Researcher: The target is an AP2 domain-containing protein from Mammaliicoccus sciuri.

Target sequence: MKEITLQDGEIIKIDAEDYSKVSPYNWYKCYHRNNRRIRTTIDGKAINLQTFLMKGSTQIIKNNDFRKSNLKIADHNAFRRPSGNSISRYKGVSLDRRANKWVAAINVSGKRHHLGRFTNEDDAGRAYNDAVINLKDGEGFINTIGEDNRAYREHYEITNKKRRRAQEVMA

Starting minibinder: SEEEEFQRNVERDRKDFEKGAKQIKNPELRKIMLEAIEKVYGKEGIKDEEENEKKAAALNDLLAELRKEDKALQ

Computed backbone of the complex, before any changes:
């Protein structure tokens, strides 16, 4: 076990085998949206310590221990709203234009699970919600059924126009 | 609000650097660090995340250099 010192004198624990790659950089803590980050800048770009040590990871317990025993691969996309460019108002839902059906799917542990095909977009959104509960123990975004759940609201006017045109052509 | 939360985080970052600066034992090195902190966080402030990250990284590099020099003088 080796240590690195933050800008305020706090001590971060790392595995001894990681020291030679971590120690050339100057690490500091900062905050974003109630979350502490331990960061450095490499080639003008900031990077989190856990990402530097293990790509795609987060701490198991949020503390000063950055040994690999306290890191796991994070599913950051699980909690994000669907993209504003998505054709569906719901996370996990896409449109099969050939069949004019809404398709629900969920990624669990790096594998895509098909949840069914639906004539009703709301039913596809519900199927995604059920999968979050049943397959991920509620660890993910839950659609509010009947509402547009997409991120960039200002962009959804264009996407809804594309949705309507696609449905009209396929009908 | 997002702007209020951002400015609270900037102020917290400033205080963490000040705490580190106050731990420098050599008074001339400590003064250099405190003046650099004031220059970064002072009158004009920090406007966005990109500026905050660039300036925090630069301050942290200075602090690391001053800590090495401070230890060598002990």
């Amino acid at each position: 076990m080796k240590e690195i010192t933050l800008q305020d004198g706090e001590i971060i624990k790392i595995d001894a085998e990681d020291y030679s790659k971590v120690s050339p950089y100057n690490w500091y803590k900062c905050y974003h949206r109630n979350n502490r980050r331990i960061r450095t800048t490499i080639d003008g770009k900031a990077i989190n310590l856990q990402t530097f040590l293990m790509k795609g990871s987060t701490q198991i317990i949020k503390n000063n221990d950055f040994r690999k025993s306290n890191l796991k691969i994070a599913d950051h996309n699980a909690f994000r709203r669907p993209s504003g460019n998505s054709i569906s108002r719901y996370k996990g839902v896409s449109l099969d234009r050939r069949a004019n059906k809404w398709v629900a799917a969920i990624n669990v542990s790096g594998k895509r699970h098909h949840l069914g095909r639906f004539t009703n977009e709301d039913d596809a959104g519900r199927a995604y919600n059920d999968a979050v509960i049943n397959l991920k123990d509620g660890e993910g975004f839950i659609n509010t059924i009947g509402e547009d759940n997409r991120a960039y609201r200002e962009h959804y006017e264009i996407t809804n126009k594309k949705r309507r045109r696609a449905q009209e052509v396929m009908a | 609000s997002e702007e209020e939360e951002f400015q609270r985080n900037v102020e917290r970052d400033r205080k963490d650097f000040e705490k580190g600066a106050k731990q420098i034992k050599n008074p001339e090195l400590r003064k250099i660090m405190l003046e650099a902190i004031e220059k970064v966080y002072g009158k004009e402030g920090i406007k966005d995340e990109e500026e905050n990250e660039k300036k925090a990284a630069a301050l942290n590099d200075l602090l690391a250099e001053l800590r090495k020099e401070d230890k060598a003088l002990q």

All structures and binding outcomes here are computed, not measured.

Claim: Lys19→Tyr/Glu49→Ala/Glu53→Arg binds better than the starting design, our reference. Agree or disagree?

Modeller: Disagree; predicted binding is far worse, with no reliable pose. Binder Glu53 originally forms a salt bridge with target Arg39, so reversing its charge may turn attraction into repulsion.

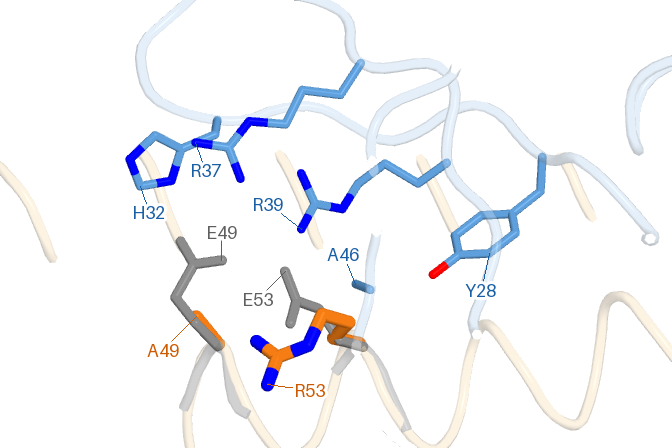
Glu53→Arg/Glu49→Ala overlaid on the reference pose, with old side chains gray, new ones orange, and target residues, including His32 and Arg39, blue. The close-ups each come from a single predicted structure, whose polar contacts are dashed; the text follows the consensus of the predictions, so the two can differ.

Researcher: Does Asp16→Met/Lys19→Arg/Arg67→Asn make the binder stick better?

Modeller: No, modelled binding is much worse, and placement is uncertain. Methionine cannot keep Asp16's salt bridge to target Lys29, and asparagine may be too short for Arg67's hydrogen bonds to the target backbone at Leu6 and Gln7.

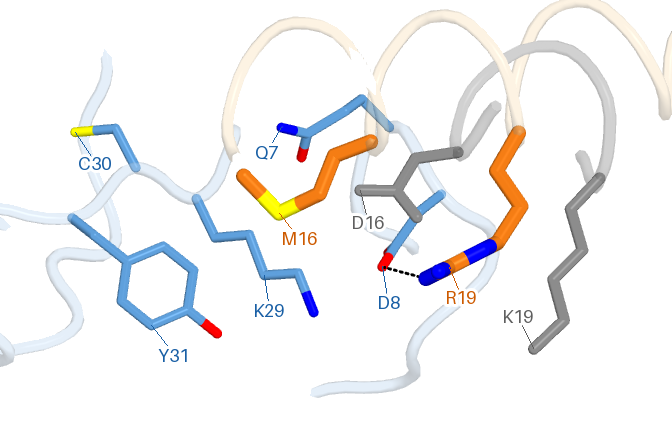
Asp16→Met/Lys19→Arg near target Asp8 and Lys29.

Researcher: Suppose Glu2→Arg/Asn9→Leu/Asp16→Arg were introduced. What happens?

Modeller: Binding is expected to weaken sharply, leaving no dependable pose. Binder Glu2 and Asp16 pair with target Arg33 and Lys29 respectively, which would probably repel the incoming arginines.

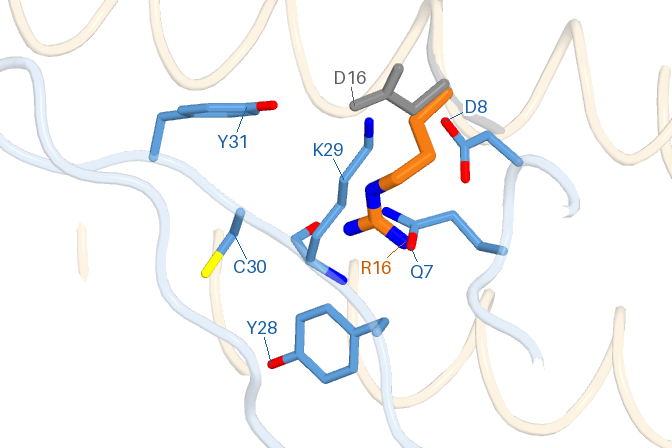
Asp16→Arg overlaid on the reference pose, near target Asp8 and Lys29.

Researcher: Is Asp16→Arg/Glu53→Asp/Ala64→Ile a gain or a loss?

Modeller: A large predicted loss, without a trustworthy pose. Binder position 16 again turns positive opposite target Lys29, while the shorter Asp53 may struggle to reach target Arg39.

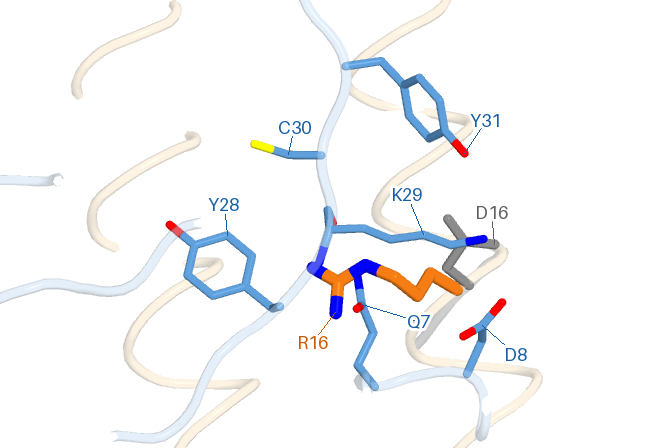
Asp16→Arg superimposed on the reference pose, near target Gln7, Lys29 and Tyr31.

Researcher: Claim: binder Gln7→Arg/Asp13→Asn/Ile24→Leu beats the reference. Agree?

Modeller: Agree, it is predicted to bind better and becomes the reference. Binder position 13 trades packing against target Cys30 for light contact with Lys29, Cys30 and Tyr31. Positions 7 and 24 make no lasting contact before or after, so the contacts leave the gain unexplained.

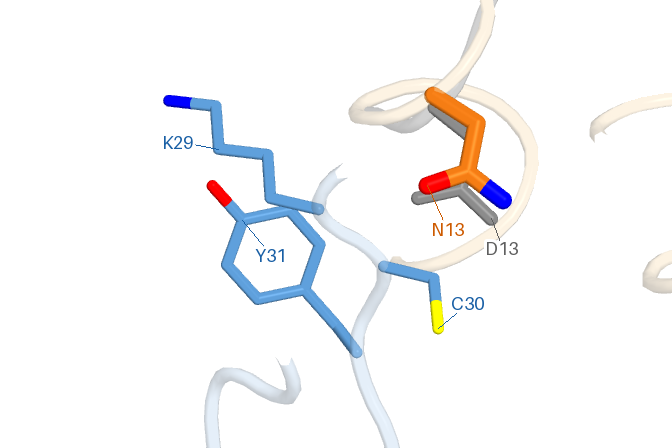
Asp13→Asn beside target Lys29, Cys30 and Tyr31.

Researcher: Does Glu5→Asp/Asp16→Ile/Glu49→Leu improve binding?

Modeller: No, predicted binding is far worse. Binder Ile16 adds packing against target Tyr31, and Leu49 sits more snugly against target His32, but the salt bridge to target Lys29 disappears. Extra packing apparently cannot replace that charge pair.

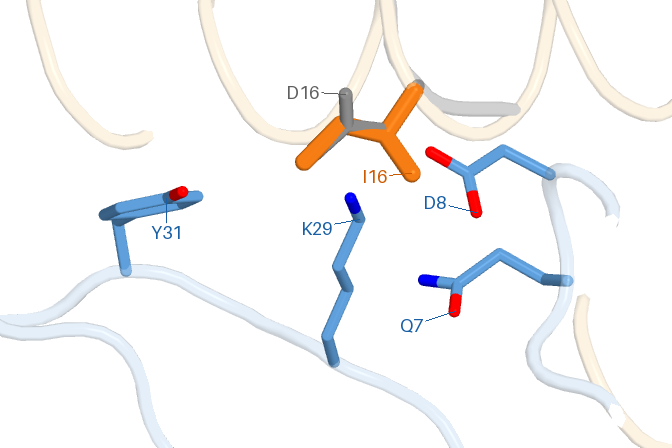
Asp16→Ile near target Lys29 and Tyr31, with the old binder overlaid on the new pose.

Researcher: Suppose the binder carried Lys19→Glu/Gln23→Asn/Ala64→Arg?

Modeller: Modelled binding weakens greatly. Binder Arg64 gains a hydrogen bond to target Asn26, but shortening Gln23 loses one to the backbone of target Asp8. Binder Glu19 also puts negative charge against that aspartate, which is probably unfavorable.

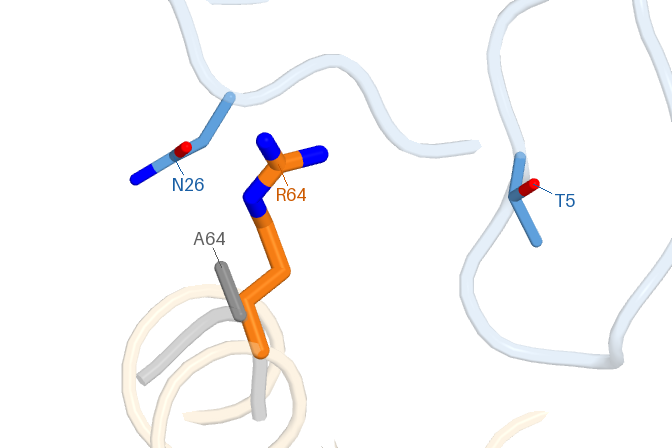
Ala64→Arg beside target Thr5 and Asn26.

Researcher: Would Asn9→Leu/Glu49→Lys/Asn60→Lys be a gain or a loss?

Modeller: A heavy computed loss, with no clear docking position. Binder Asn60 hydrogen-bonds to the target backbone at Asn26 and Trp27 and rests against Tyr28. A long, charged lysine may fit poorly where that compact amide sits.

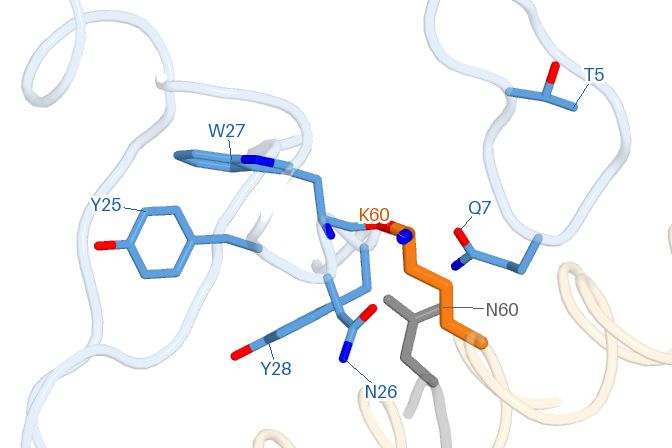
Asn60→Lys near target Asn26, Trp27 and Tyr28.

Researcher: Claim: the Gln23→Met/Glu53→Gly/Ala64→Val mutant is a better binder. Agree?

Modeller: Disagree; it is predicted to bind worse. Binder Met23 lies against target Gly9 instead of hydrogen-bonding to Asp8, and Gly53 gives up the salt bridge to target Arg39. Binder Val64 still touches target Asn26, whose backbone loses its bond to binder Asn60. These polar losses plausibly add up.

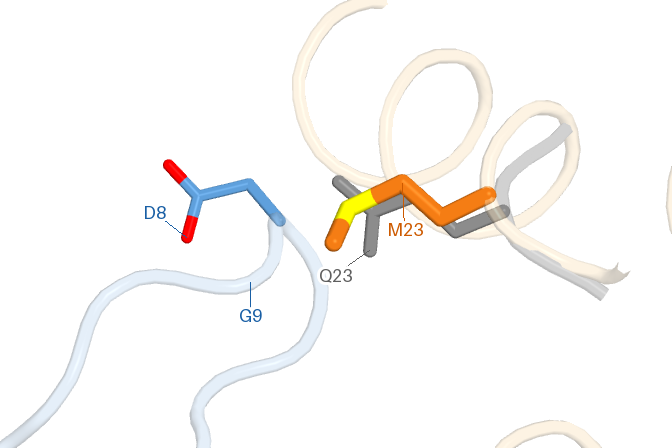
Gln23→Met beside target Asp8 and Gly9.

Researcher: Does Glu51→Val/Asn52→His/Ala56→Met make it stick better?

Modeller: Yes, predicted binding improves, and this mutant becomes the reference. On the binder's third helix, Met56 keeps alanine's contact with target Tyr28 and also reaches Cys30. On the first, Asn9 and Asn13 gain hydrogen bonds to the target backbone at Arg33 and Lys29 respectively. Positions 51 and 52 have no stable contacts, so methionine's reach is the likeliest cause, though it is not isolated.

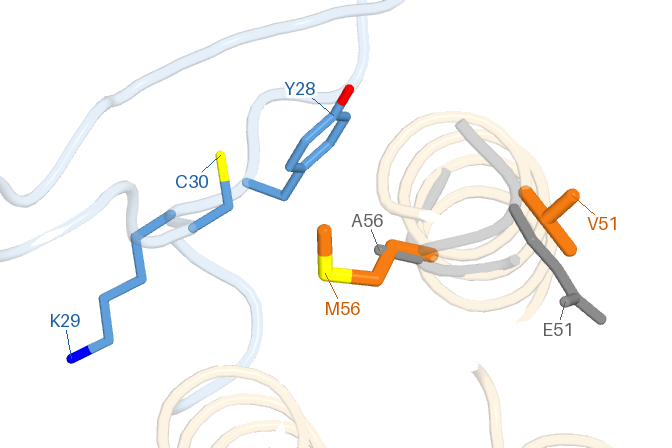
Ala56→Met/Glu51→Val with target Tyr28, Lys29 and Cys30.

Researcher: Suppose Asn9→His/Phe17→Tyr/Met56→Leu were introduced?

Modeller: Binding is expected to fall steeply. Binder His9 and Tyr17 keep their predecessors' contacts, while Leu56 retains target Tyr28 but loses Cys30. That fits a need for reach, although the added bulk at 9 and 17 could also matter.

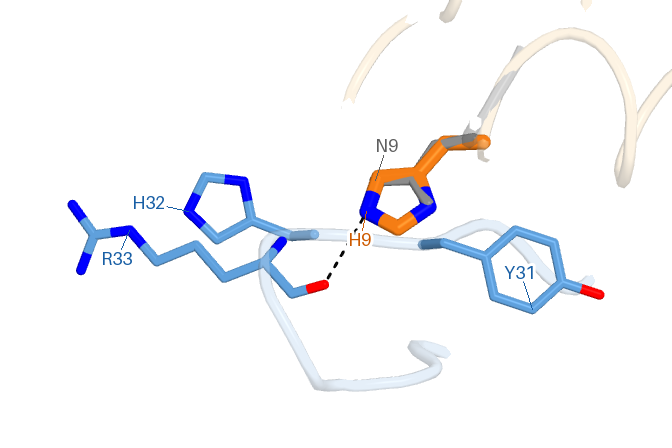
Asn9→His beside target Tyr31, His32 and Arg33.

Researcher: Gain or loss for Asp16→His/Gly20→Tyr/Arg67→His?

Modeller: A large predicted loss, and the pose is unresolved. The histidines replace the binder's partners for target Lys29 and the Leu6 and Gln7 backbone. Binder Gly20 grazes target Gln7 and Asp8, so tyrosine may crowd that loop.

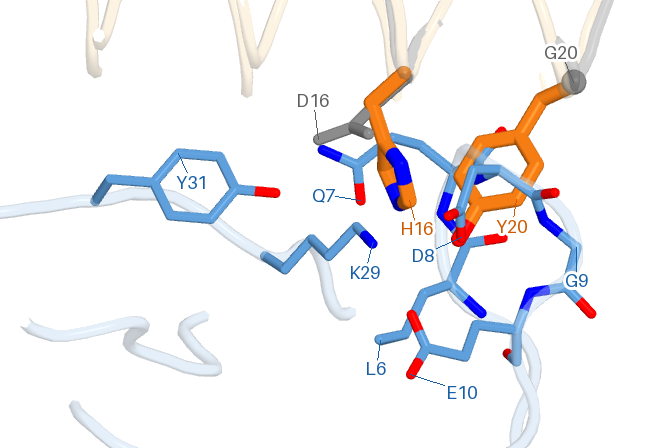
Asp16→His/Gly20→Tyr overlaid on the reference pose, near target Gln7, Asp8 and Lys29.

Researcher: Claim: Asp16→Asn/Gln23→Leu/Asp61→Asn outperforms the reference. Agree?

Modeller: Disagree; computed binding is far worse. Binder Asn16, similar to aspartate in size but neutral, loses the salt bridge to target Lys29 and a hydrogen bond to Tyr31. Binder Leu23 cannot hydrogen-bond to target Asp8, and Asn9 and Asn13 lose their bonds to target Arg33 and Lys29. Binder Asn61 keeps the bond to target Asn26, making it a less likely cause.

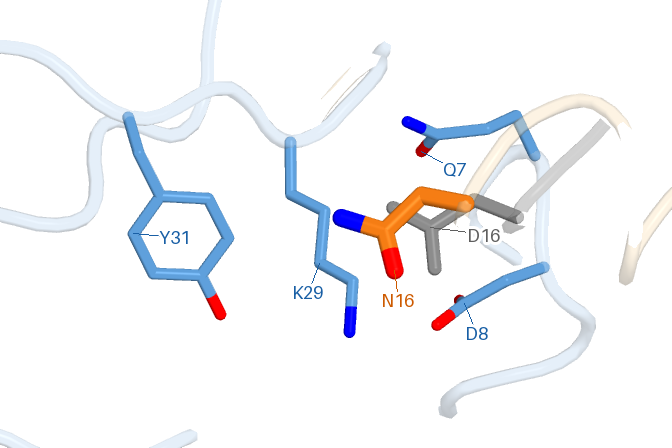
Asp16→Asn beside target Gln7, Lys29 and Tyr31.

Researcher: Does Phe17→Leu/Gln23→Lys/Ala64→Leu tighten binding?

Modeller: No, it is predicted to be much weaker. Binder Leu17 only brushes target Gln7, where phenylalanine packs, and Lys23 touches target Asp8 and Gly9 without glutamine's hydrogen bond. Binder Asn9 and Asn13 again lose their bonds to the target backbone, suggesting a less well seated first helix.

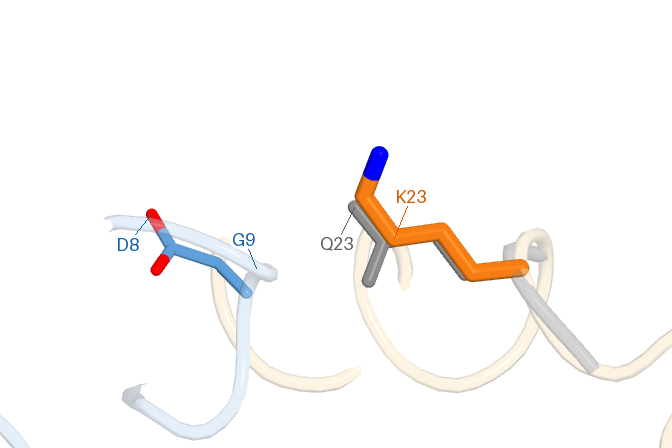
Gln23→Lys near target Asp8 and Gly9, with the old binder overlaid on the new pose.

Researcher: Suppose the substitutions were Arg12→Ala/Gly20→Ala/Lys22→Glu?

Modeller: Predicted binding drops sharply, with no convincing pose. Alanine probably forfeits binder Arg12's packing against target Tyr31, and even a methyl group at 20 might crowd the target loop. Binder Lys22 has no steady contact to lose.

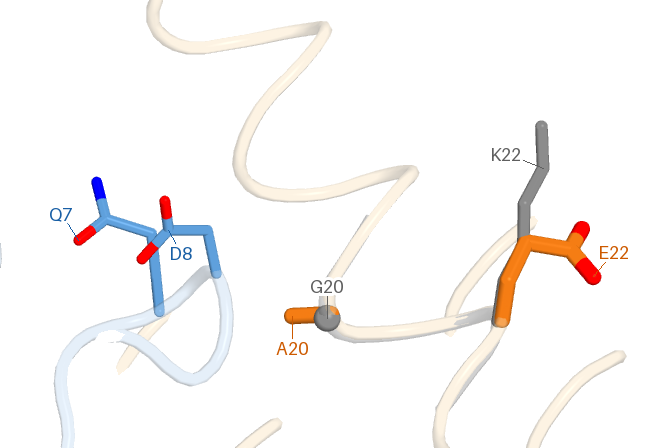
Gly20→Ala/Lys22→Glu overlaid on the reference pose, with target Gln7 and Asp8.

Researcher: Which design is best overall?

Modeller: The one combining Gln7→Arg/Asp13→Asn/Ile24→Leu with Glu51→Val/Asn52→His/Ala56→Met. It has a confidently modelled interface and is predicted to bind far better than the start.

Final sequence: SEEEEFRRNVERNRKDFEKGAKQLKNPELRKIMLEAIEKVYGKEGIKDEEVHEKKMAALNDLLAELRKEDKALQ

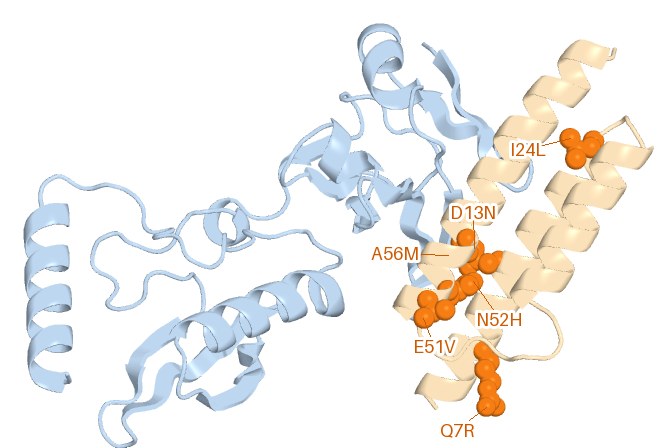
The final complex, with the target pale blue, the binder pale orange and substituted side chains as orange spheres.

Researcher: What does this target want from a binder?

Modeller: Since substitutions come in groups, individual roles are inferred. On the binder's first helix, the predictions favor negatively charged Asp16 facing target Lys29, and amides at 9, 13 and 23 bonding to the target backbone. They also favor large side chains, Arg12 and Phe17, against target Tyr31 and Gln7 respectively, with glycine at 20.

On the third helix, they favor long, flexible Met56 across target Tyr28 and Cys30, and glutamates at 49 and 53 pairing with target Arg37 and Arg39. Binder Asn60 and Arg67 supply further hydrogen bonds to the target backbone.

They disfavor neutralizing or reversing the binder's acids at 16 and 53, adding bulk at 20, and trading hydrogen bonds to the target backbone for hydrophobic contact.